Editing a Minibinder Against ArsD

The starting design is a helical minibinder of 92 residues that rests against helices and neighboring loops of its target, the arsenite efflux transporter metallochaperone ArsD from Clostridia. All structures and binding outcomes here are computed predictions, with nothing measured in the laboratory.

Target sequence: MKKLDVYEPAMCCSTGVCGPSVDPKLVQFAQDVRWLEAQGATVNRYNLAQSLQAFADSSLIRAALEKEGNKALPAFVMNDAILLKGRYPSRDELAQWFGIGM

Starting design: SHIFNQFMKLTPKFKLVVIKAAAPMVKEKIEKGELDLFSPEEVEKLKKFHEELEKLLEEGEEKDEEIVKLAEKHPELAKLFLAAWAGEPPNQ

Computed backbone of the complex, before any changes:
């Protein structure tokens, strides 16, 4: 199964639940990641505040951020290519990237 | 490793990305008092530095170079700002 590297903006948590606040897009994406992992996929998530070195070590992500600023985030990388920038994918898009039948 | 040391190794354009991402989060921590690792003196310095950053940020992209220069000219203040952002102690 393929590997997805996810580079995310700075945030207090990846689940979409930060104290009383809920971000539905992050809640859905966390569920989609679990769905992918249940099928043997590897998903690595890096956020800017906690994983700055990971952003700096990626020439793809560094170039995107230098060109587009924070609008490039979140960024989704598979096979050394950015598949999507600036928004979270739907489950249908994730299925297409991983070649999972729908 | 220490967030300030990682930041100082970045290109100027990448430093700007980090500062722009960090500024609203640091503002929120200042307003909520979420700076338990900081002395009152450090909090006051952080507030003044953030106010200067905020003024430059409000002036638009024409001031982007000055934002980076401010952080580079005042490394001790940039260290406080980044530590607040990352949730690290200001002295390490």
């Amino acid at each position: 199964m393929k590997k997805l590297d996810v580079y995310e903006p700075a945030m207090c948590c990846s689940t979409g639940v930060c104290g009383p606040s809920v971000d539905p897009k992050l809640v859905q994406f966390a569920q989609d990641v679990r769905w992918l992992e249940a099928q043997g996929a590897t998903v690595n998530r890096y956020n800017l505040a906690q994983s700055l070195q990971a952003f700096a070590d990626s020439s793809l992500i560094r170039a995107a951020l230098e060109k587009e600023g924070n609008k490039a985030l979140p960024a989704f990388v598979m096979n050394d290519a950015i598949l999507l920038k600036g928004r979270y994918p739907s489950r249908d898009e994730l299925a297409q990237w991983f070649g999972i039948g729908m | 490793s220490h967030i300030f040391n990682q930041f100082m190794k970045l290109t100027p354009k990448f430093k700007l990305v980090v500062i722009k991402a960090a500024a609203p989060m640091v503002k929120e921590k200042i307003e909520k008092g979420e700076l338990d690792l900081f002395s009152p003196e450090e909090v006051e310095k952080l507030k003044k530095f953030h106010e200067e950053l905020e003024k430059l940020l409000e002036e638009g992209e024409e001031k982007d170079e000055e934002i980076v220069k401010l952080a580079e000219k005042h490394p001790e203040l940039a260290k406080l700002f980044l530590a607040a952002w990352a949730g690290e102690p200001p002295n390490q």

From the binder's second helix, Phe14 lies against target Phe55, Ala56, Arg62 and Leu65. Along that helix, Lys13 meets target Glu66, Val17 touches target Leu65 and Gly69 and makes a backbone hydrogen bond to Asn70, and Met25 reaches target Ala10. Binder Ile3 and Leu10 cover target Leu52, while binder Thr11 hydrogen-bonds to target Glu66. From the binder's fifth helix, Trp85 rests on target Ala10, Leu48 and Ala49, and the Ala86 backbone hydrogen-bonds to target Gln50.

Each round edits the template, meaning the best design so far, and is compared with it.

Q: Should I prioritize Ile3Asn + Ala21Val when choosing which binders to make?

A: No, predicted binding falls. In the first helix, Asn3 keeps isoleucine's contact with target Leu52 and adds a hydrogen bond to the Ala49 backbone. Val21 presses on target Leu48 and Asn70, which alanine only grazes, but binder Val17 loses its bond to Asn70. Added contacts do not guarantee a better design.

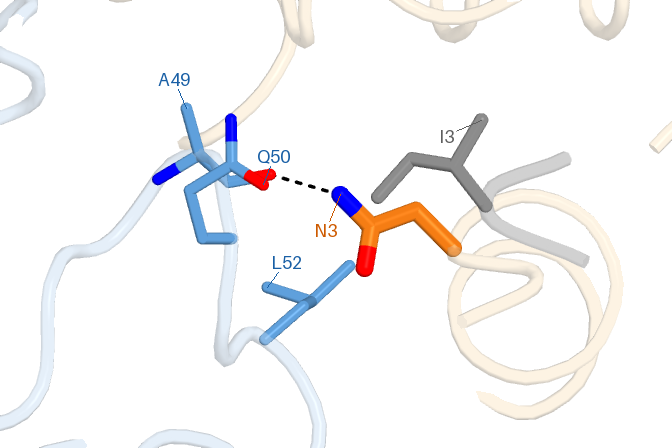
Ile3Asn beside target Ala49, Gln50 and Leu52, with the old side chain gray, the new one orange and target residues blue. Dashes in these pictures mark polar contacts in a single prediction; the discussion ignores those that don't recur across predictions.

Q: Would Thr11Asn + Ala86Leu outcompete the template for ArsD?

A: No, it is predicted to lose badly. Asn11 gives up the binder loop's hydrogen bond to target Glu66, and Leu86 trades the backbone bond to target Gln50 for contact with Ala49. Either loss could outweigh the contact binder Phe14 gains with target Leu52.

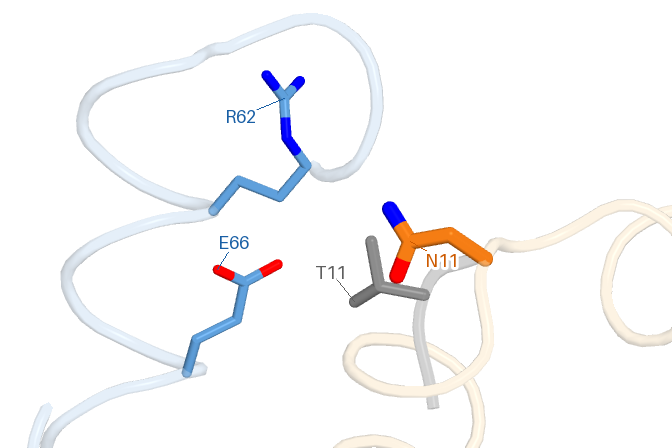
Thr11Asn beside target Arg62 and Glu66.

Q: Is Thr11Ser + Glu28Arg likely to gain or lose affinity?

A: It is predicted to gain, and both edits enter the template. Serine retains a hydroxyl and the hydrogen bond to target Glu66, while binder Phe14 picks up target Leu52. Position 28, in the second helix, reverses charge without steadily touching the target before or after. Neither edit can be credited alone.

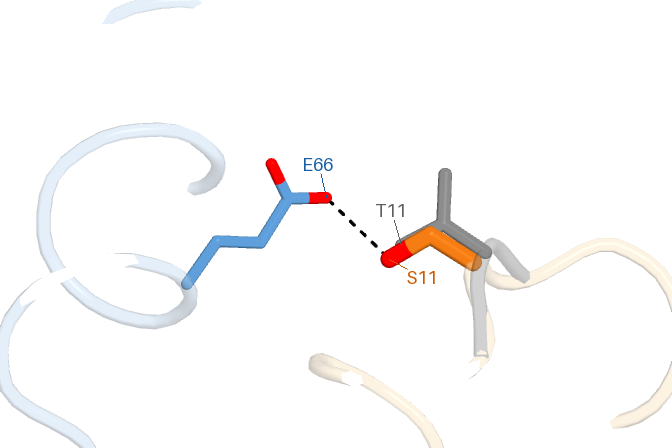
Thr11Ser beside target Glu66.

Q: Does Phe14Met + Trp85Phe deserve priority?

A: Yes, predicted binding rises, and both edits join the template. Flexible Met14 keeps target Arg62 and Leu65 and adds Glu66, leaving Leu52, Phe55 and Ala56. Phe85 covers the same nonpolar target patch as tryptophan (Ala10, Leu48 and Ala49) with a smaller ring. Binder Gln6 now meets target Leu52 and Gln53 and hydrogen-bonds to the latter's backbone. The slimmer pair may let the binder settle more comfortably.

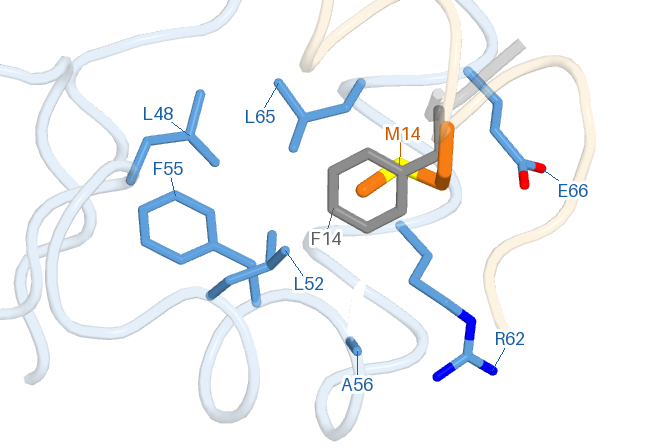
Phe14Met among target Leu52, Phe55, Ala56, Arg62, Leu65 and Glu66.

Q: Would Ala21Gln + Lys69Glu beat the template to the target?

A: Plausibly not; they are evenly matched in the prediction, so the template stays. Gln21 reaches much farther than alanine, touching target Pro9, Leu48 and Asn70 and hydrogen-bonding to Asn70 and the Ala10 backbone. Binder position 69, in the fourth helix, has no steady contact either way. The new bonds may merely repay the cost of taking glutamine out of water.

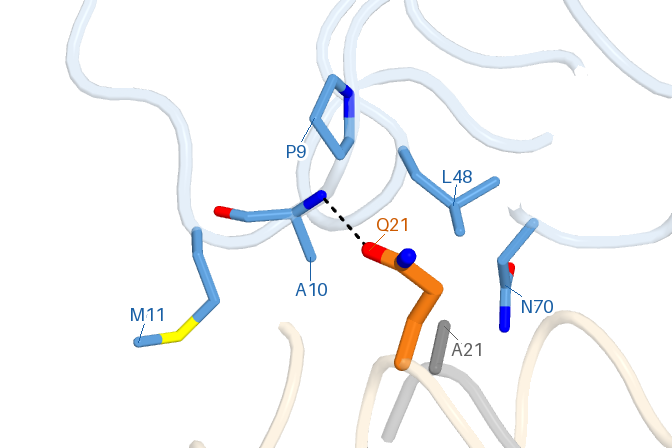
Ala21Gln among target Pro9, Ala10, Leu48 and Asn70.

Q: Would Phe7Tyr + Glu59Lys gain or lose affinity?

A: Likely neither; predicted affinity holds, and neither edit is kept. Either ring at binder position 7 only brushes target Leu52, and position 59, in the third helix, makes no lasting contact with either charge. Binder Gln6 loses its bond to the target's Gln53 backbone at no evident cost.

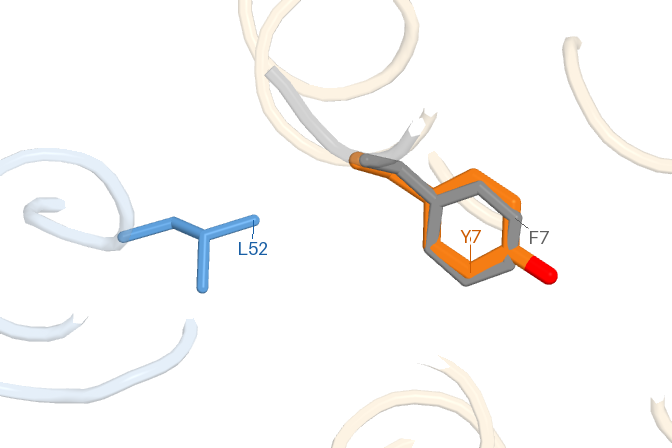
Phe7Tyr beside target Leu52.

Q: Should I move Phe7Tyr + Ala21Gln up the list of binders to make?

A: There is no particular reason to, as computed binding is about unchanged. Tyr7 still skims target Leu52, Gln21 again bonds to target Ala10 and Asn70, and binder Pro24 gains target Met11. However, binder Gln6 and Val17 lose their hydrogen bonds, so gains and losses may cancel.

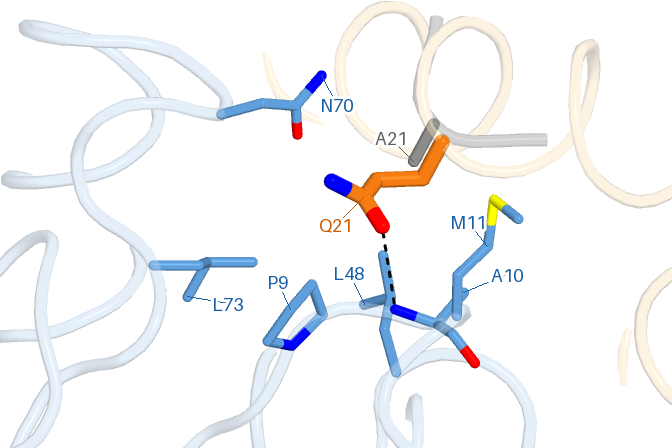
Ala21Gln with target Pro9, Ala10, Met11, Leu48 and Asn70.

Q: Would Val18Glu + Ala21Gln outcompete the template?

A: No, it is expected to lose. Gln21 repeats its contacts, and binder Val17 again loses its bond to target Asn70, changes tolerated in the previous round. Suspicion therefore falls on Glu18, in the second helix. It touches target Leu52 as valine does, but brings a charge to a greasy surface.

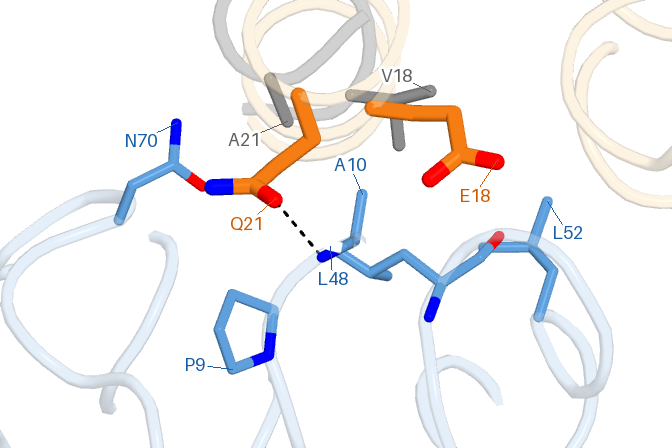
Val18Glu + Ala21Gln near target Pro9, Ala10, Leu48, Leu52 and Asn70.

Q: Which way is affinity likely to move with Lys13Phe + Val17Thr?

A: It is predicted to drop sharply. Phe13 touches target Leu65 as well as Glu66, but offers that acid no positive charge. Thr17 stays on target Leu65 with a more polar side chain and loses the backbone bond to Asn70. Binder Ser11 and Met14 also release target Glu66, and binder Gln6 no longer rests against target Gln53, suggesting that the disturbance spreads.

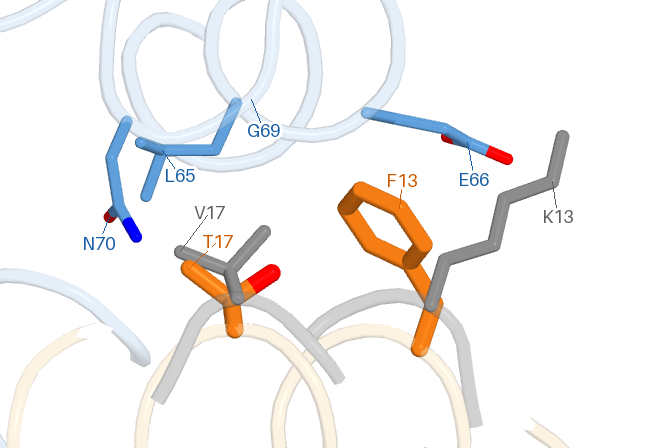
Lys13Phe + Val17Thr near target Leu65, Glu66, Gly69 and Asn70.

Q: Should I prioritize Leu10Asn + Ala86Val?

A: No, modelled binding falls steeply. Polar Asn10, in the binder's loop, abandons target Leu52 and scarcely reaches Ala56. Val86 touches target Ala49 but forfeits the bond to Gln50, and its neighbor Phe85 comes off target Leu48. Thinner nonpolar cover at both sites is a plausible cause.

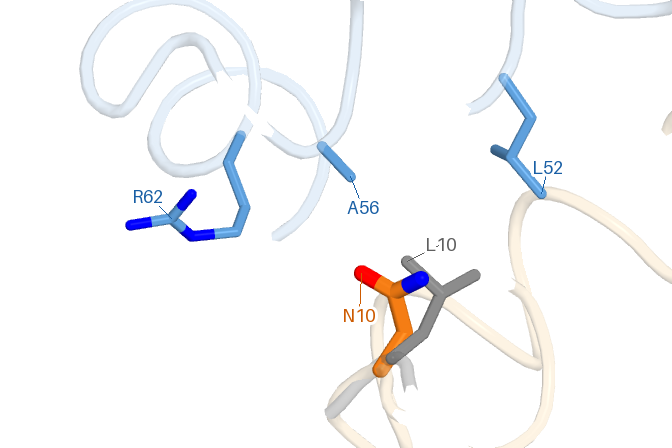
Leu10Asn near target Leu52, Ala56 and Arg62.

Q: Would Gln6Asp + Lys20Leu win a competition with the template?

A: No, it is predicted to trail far behind. The shorter, charged Asp6 keeps target Leu52 but loses both the contact and the hydrogen bond with Gln53. Binder position 20 hardly touches target Asn70 as lysine or leucine. Since earlier rounds shed that bond harmlessly, the lost packing or the more negative charge may matter more.

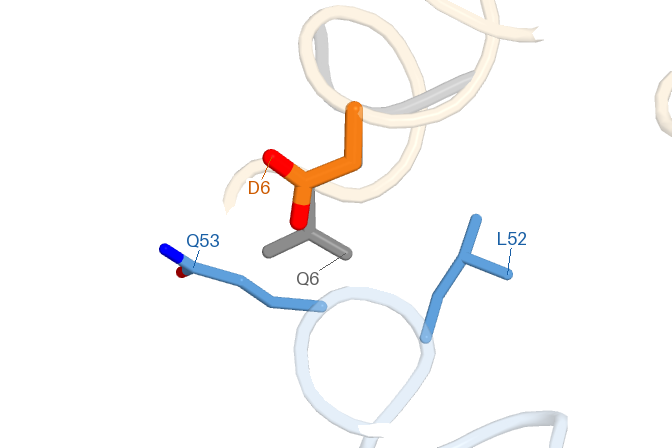
Gln6Asp beside target Leu52 and Gln53.

Q: Is Val18Ile + Ala86Glu likely to gain or lose affinity?

A: A large loss is predicted. Ile18 adds target Leu48 to Leu52, and Glu86 preserves the backbone bond to target Gln50. Binder Gln6 leaves target Leu52 and gains a hydrogen bond to Gln53. These contacts do not explain the drop, though a charged side chain may be poorly accommodated at binder position 86.

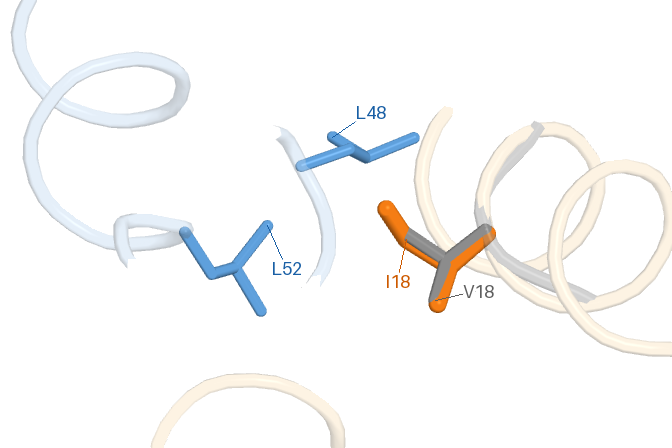
Val18Ile beside target Leu48 and Leu52.

Q: Is Lys13His + Ala21Asn one to prioritize?

A: No, computed binding is far weaker. His13 stays against target Glu66, while Asn21 outreaches alanine to meet target Pro9, Ala10 and Leu48, bonding to the Ala10 backbone. Yet binder Ser11 and Met14 lose target Glu66, and binder Val17 loses its hydrogen bond. Histidine, shorter and mostly neutral, may support this region less well than lysine.

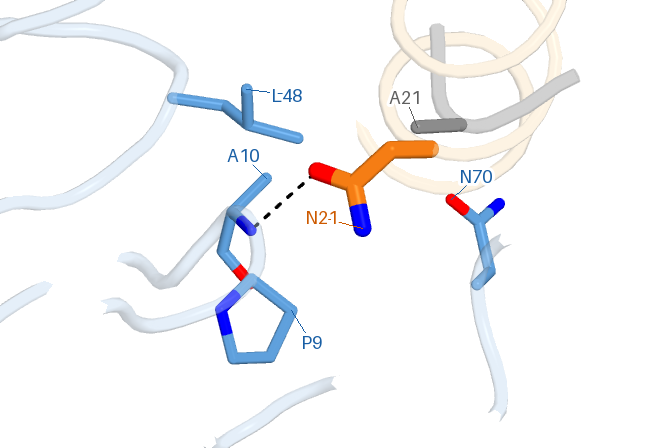
Ala21Asn among target Pro9, Ala10, Leu48 and Asn70.

Q: Would Val17Met + Phe85His outcompete the template?

A: No, it is expected to lose by a wide margin. The variant cannot be placed reliably, so its contacts are unknown. Methionine might crowd valine's place by target Leu65, and polar histidine might suit target Ala10, Leu48 and Ala49 poorly, but both ideas are conjecture.

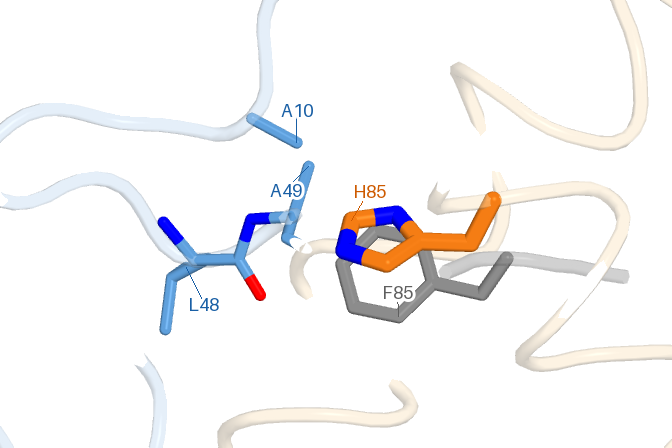
Phe85His with target Ala10, Leu48 and Ala49.

Q: How is affinity likely to respond to Met14Thr + Phe85Leu?

A: It falls heavily in the prediction. Short Thr14 touches target Ala56 in place of Arg62, Leu65 and Glu66, while Leu85 retains only a glancing contact with target Leu48. The binder shifts, bringing Ile3 to target Ala49 and Val17 to target Arg62, but pulling Ser11 and Lys13 off target Glu66. Both replacements may be too small for their sites.

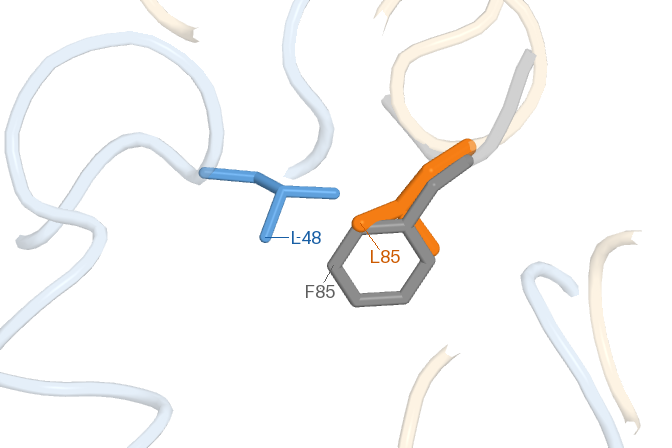
Phe85Leu beside target Leu48, with the old binder laid onto the new pose.

Q: Should Lys13Tyr + Ala86Gly be among the first binders I make?

A: No, predicted binding is much poorer. No trustworthy pose emerges to show what becomes of the contacts with target Glu66 and Gln50. Tyrosine removes a positive charge beside an acid, and glycine tends to loosen helices, so either could contribute.

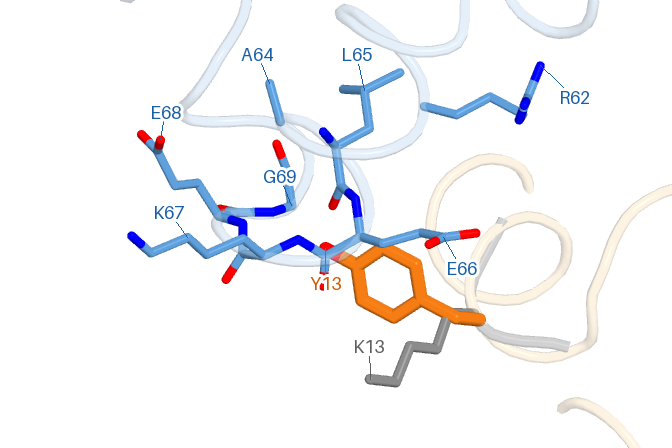
Lys13Tyr near target Arg62, Leu65, Glu66 and Gly69, with the variant laid onto the template's pose.

Q: Would Met25Tyr + Ala86Ile beat the template?

A: No, it is predicted to fall far short. Tyr25 keeps methionine's contact with target Ala10 and adds a bond to its backbone. Ile86 swaps the bond to target Gln50 for contact with Ala49, as leucine and valine do, and binder Gln6 and Val18 leave target Leu52. Bulk at position 86 is again a suspect.

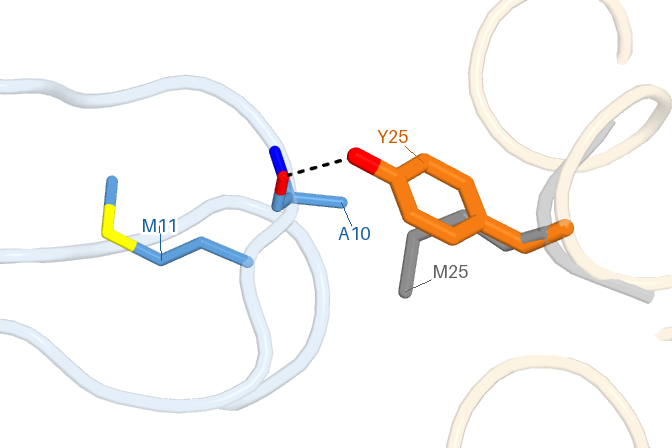
Met25Tyr beside target Ala10 and Met11.

Q: Is Lys13Arg + Phe85Leu likely to gain or lose affinity?

A: It is expected to lose a great deal. Arg13 forms a salt bridge with target Glu66, but Leu85 holds only target Ala10, surrendering Leu48 and Ala49. The binder shifts toward new contacts with target Ala49, Leu52 and Phe55, while its Gln6, Ser11 and Met14 lose contacts with target Gln53, Glu66 and Leu65, respectively. Both Leu85 variants move, suggesting that a ring here helps seat the binder.

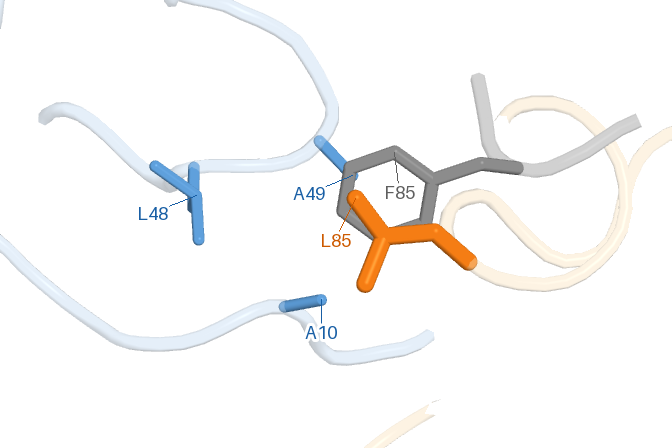
Phe85Leu near target Ala10, Leu48 and Ala49.

The best design overall carries Thr11Ser + Phe14Met + Glu28Arg + Trp85Phe. It is predicted to bind better than the start, and its interface is modelled with confidence.

Final design: SHIFNQFMKLSPKMKLVVIKAAAPMVKRKIEKGELDLFSPEEVEKLKKFHEELEKLLEEGEEKDEEIVKLAEKHPELAKLFLAAFAGEPPNQ

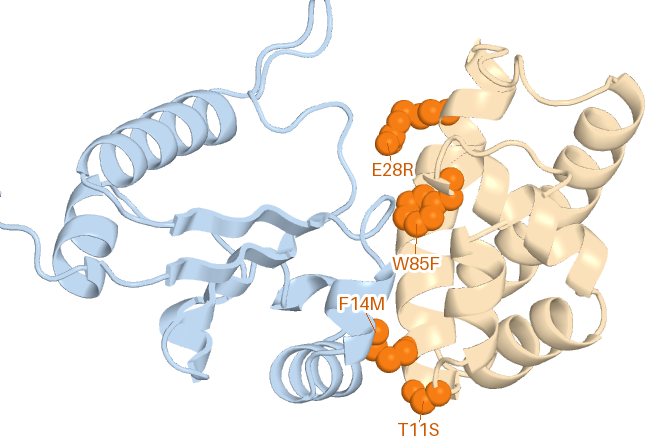
The final complex, with the target pale blue, the binder pale orange and side chains that differ from the start as orange spheres.

The predictions favor a binder that covers ArsD's nonpolar patches: Ile3, Leu10 and Val18 on target Leu52, flexible Met14 and compact Val17 on target Leu65, Met25 on target Ala10, and a nonpolar aromatic ring at position 85 over target Ala10, Leu48 and Ala49. Around these, they favor Gln6 against target Gln53, a small hydroxyl at position 11 and lysine at 13 beside target Glu66, and alanine at 86 with its backbone bonded to target Gln50.

Because the edits come in pairs, these individual preferences are inferences. Still, every variant replacing binder Lys13 or Ala86 is predicted to fare far worse, as is every one with leucine or histidine at 85. The predictions also discourage polar or charged replacements at binder positions 10, 14, 17 and 18, and show no net reward for extra hydrogen bonds from position 21.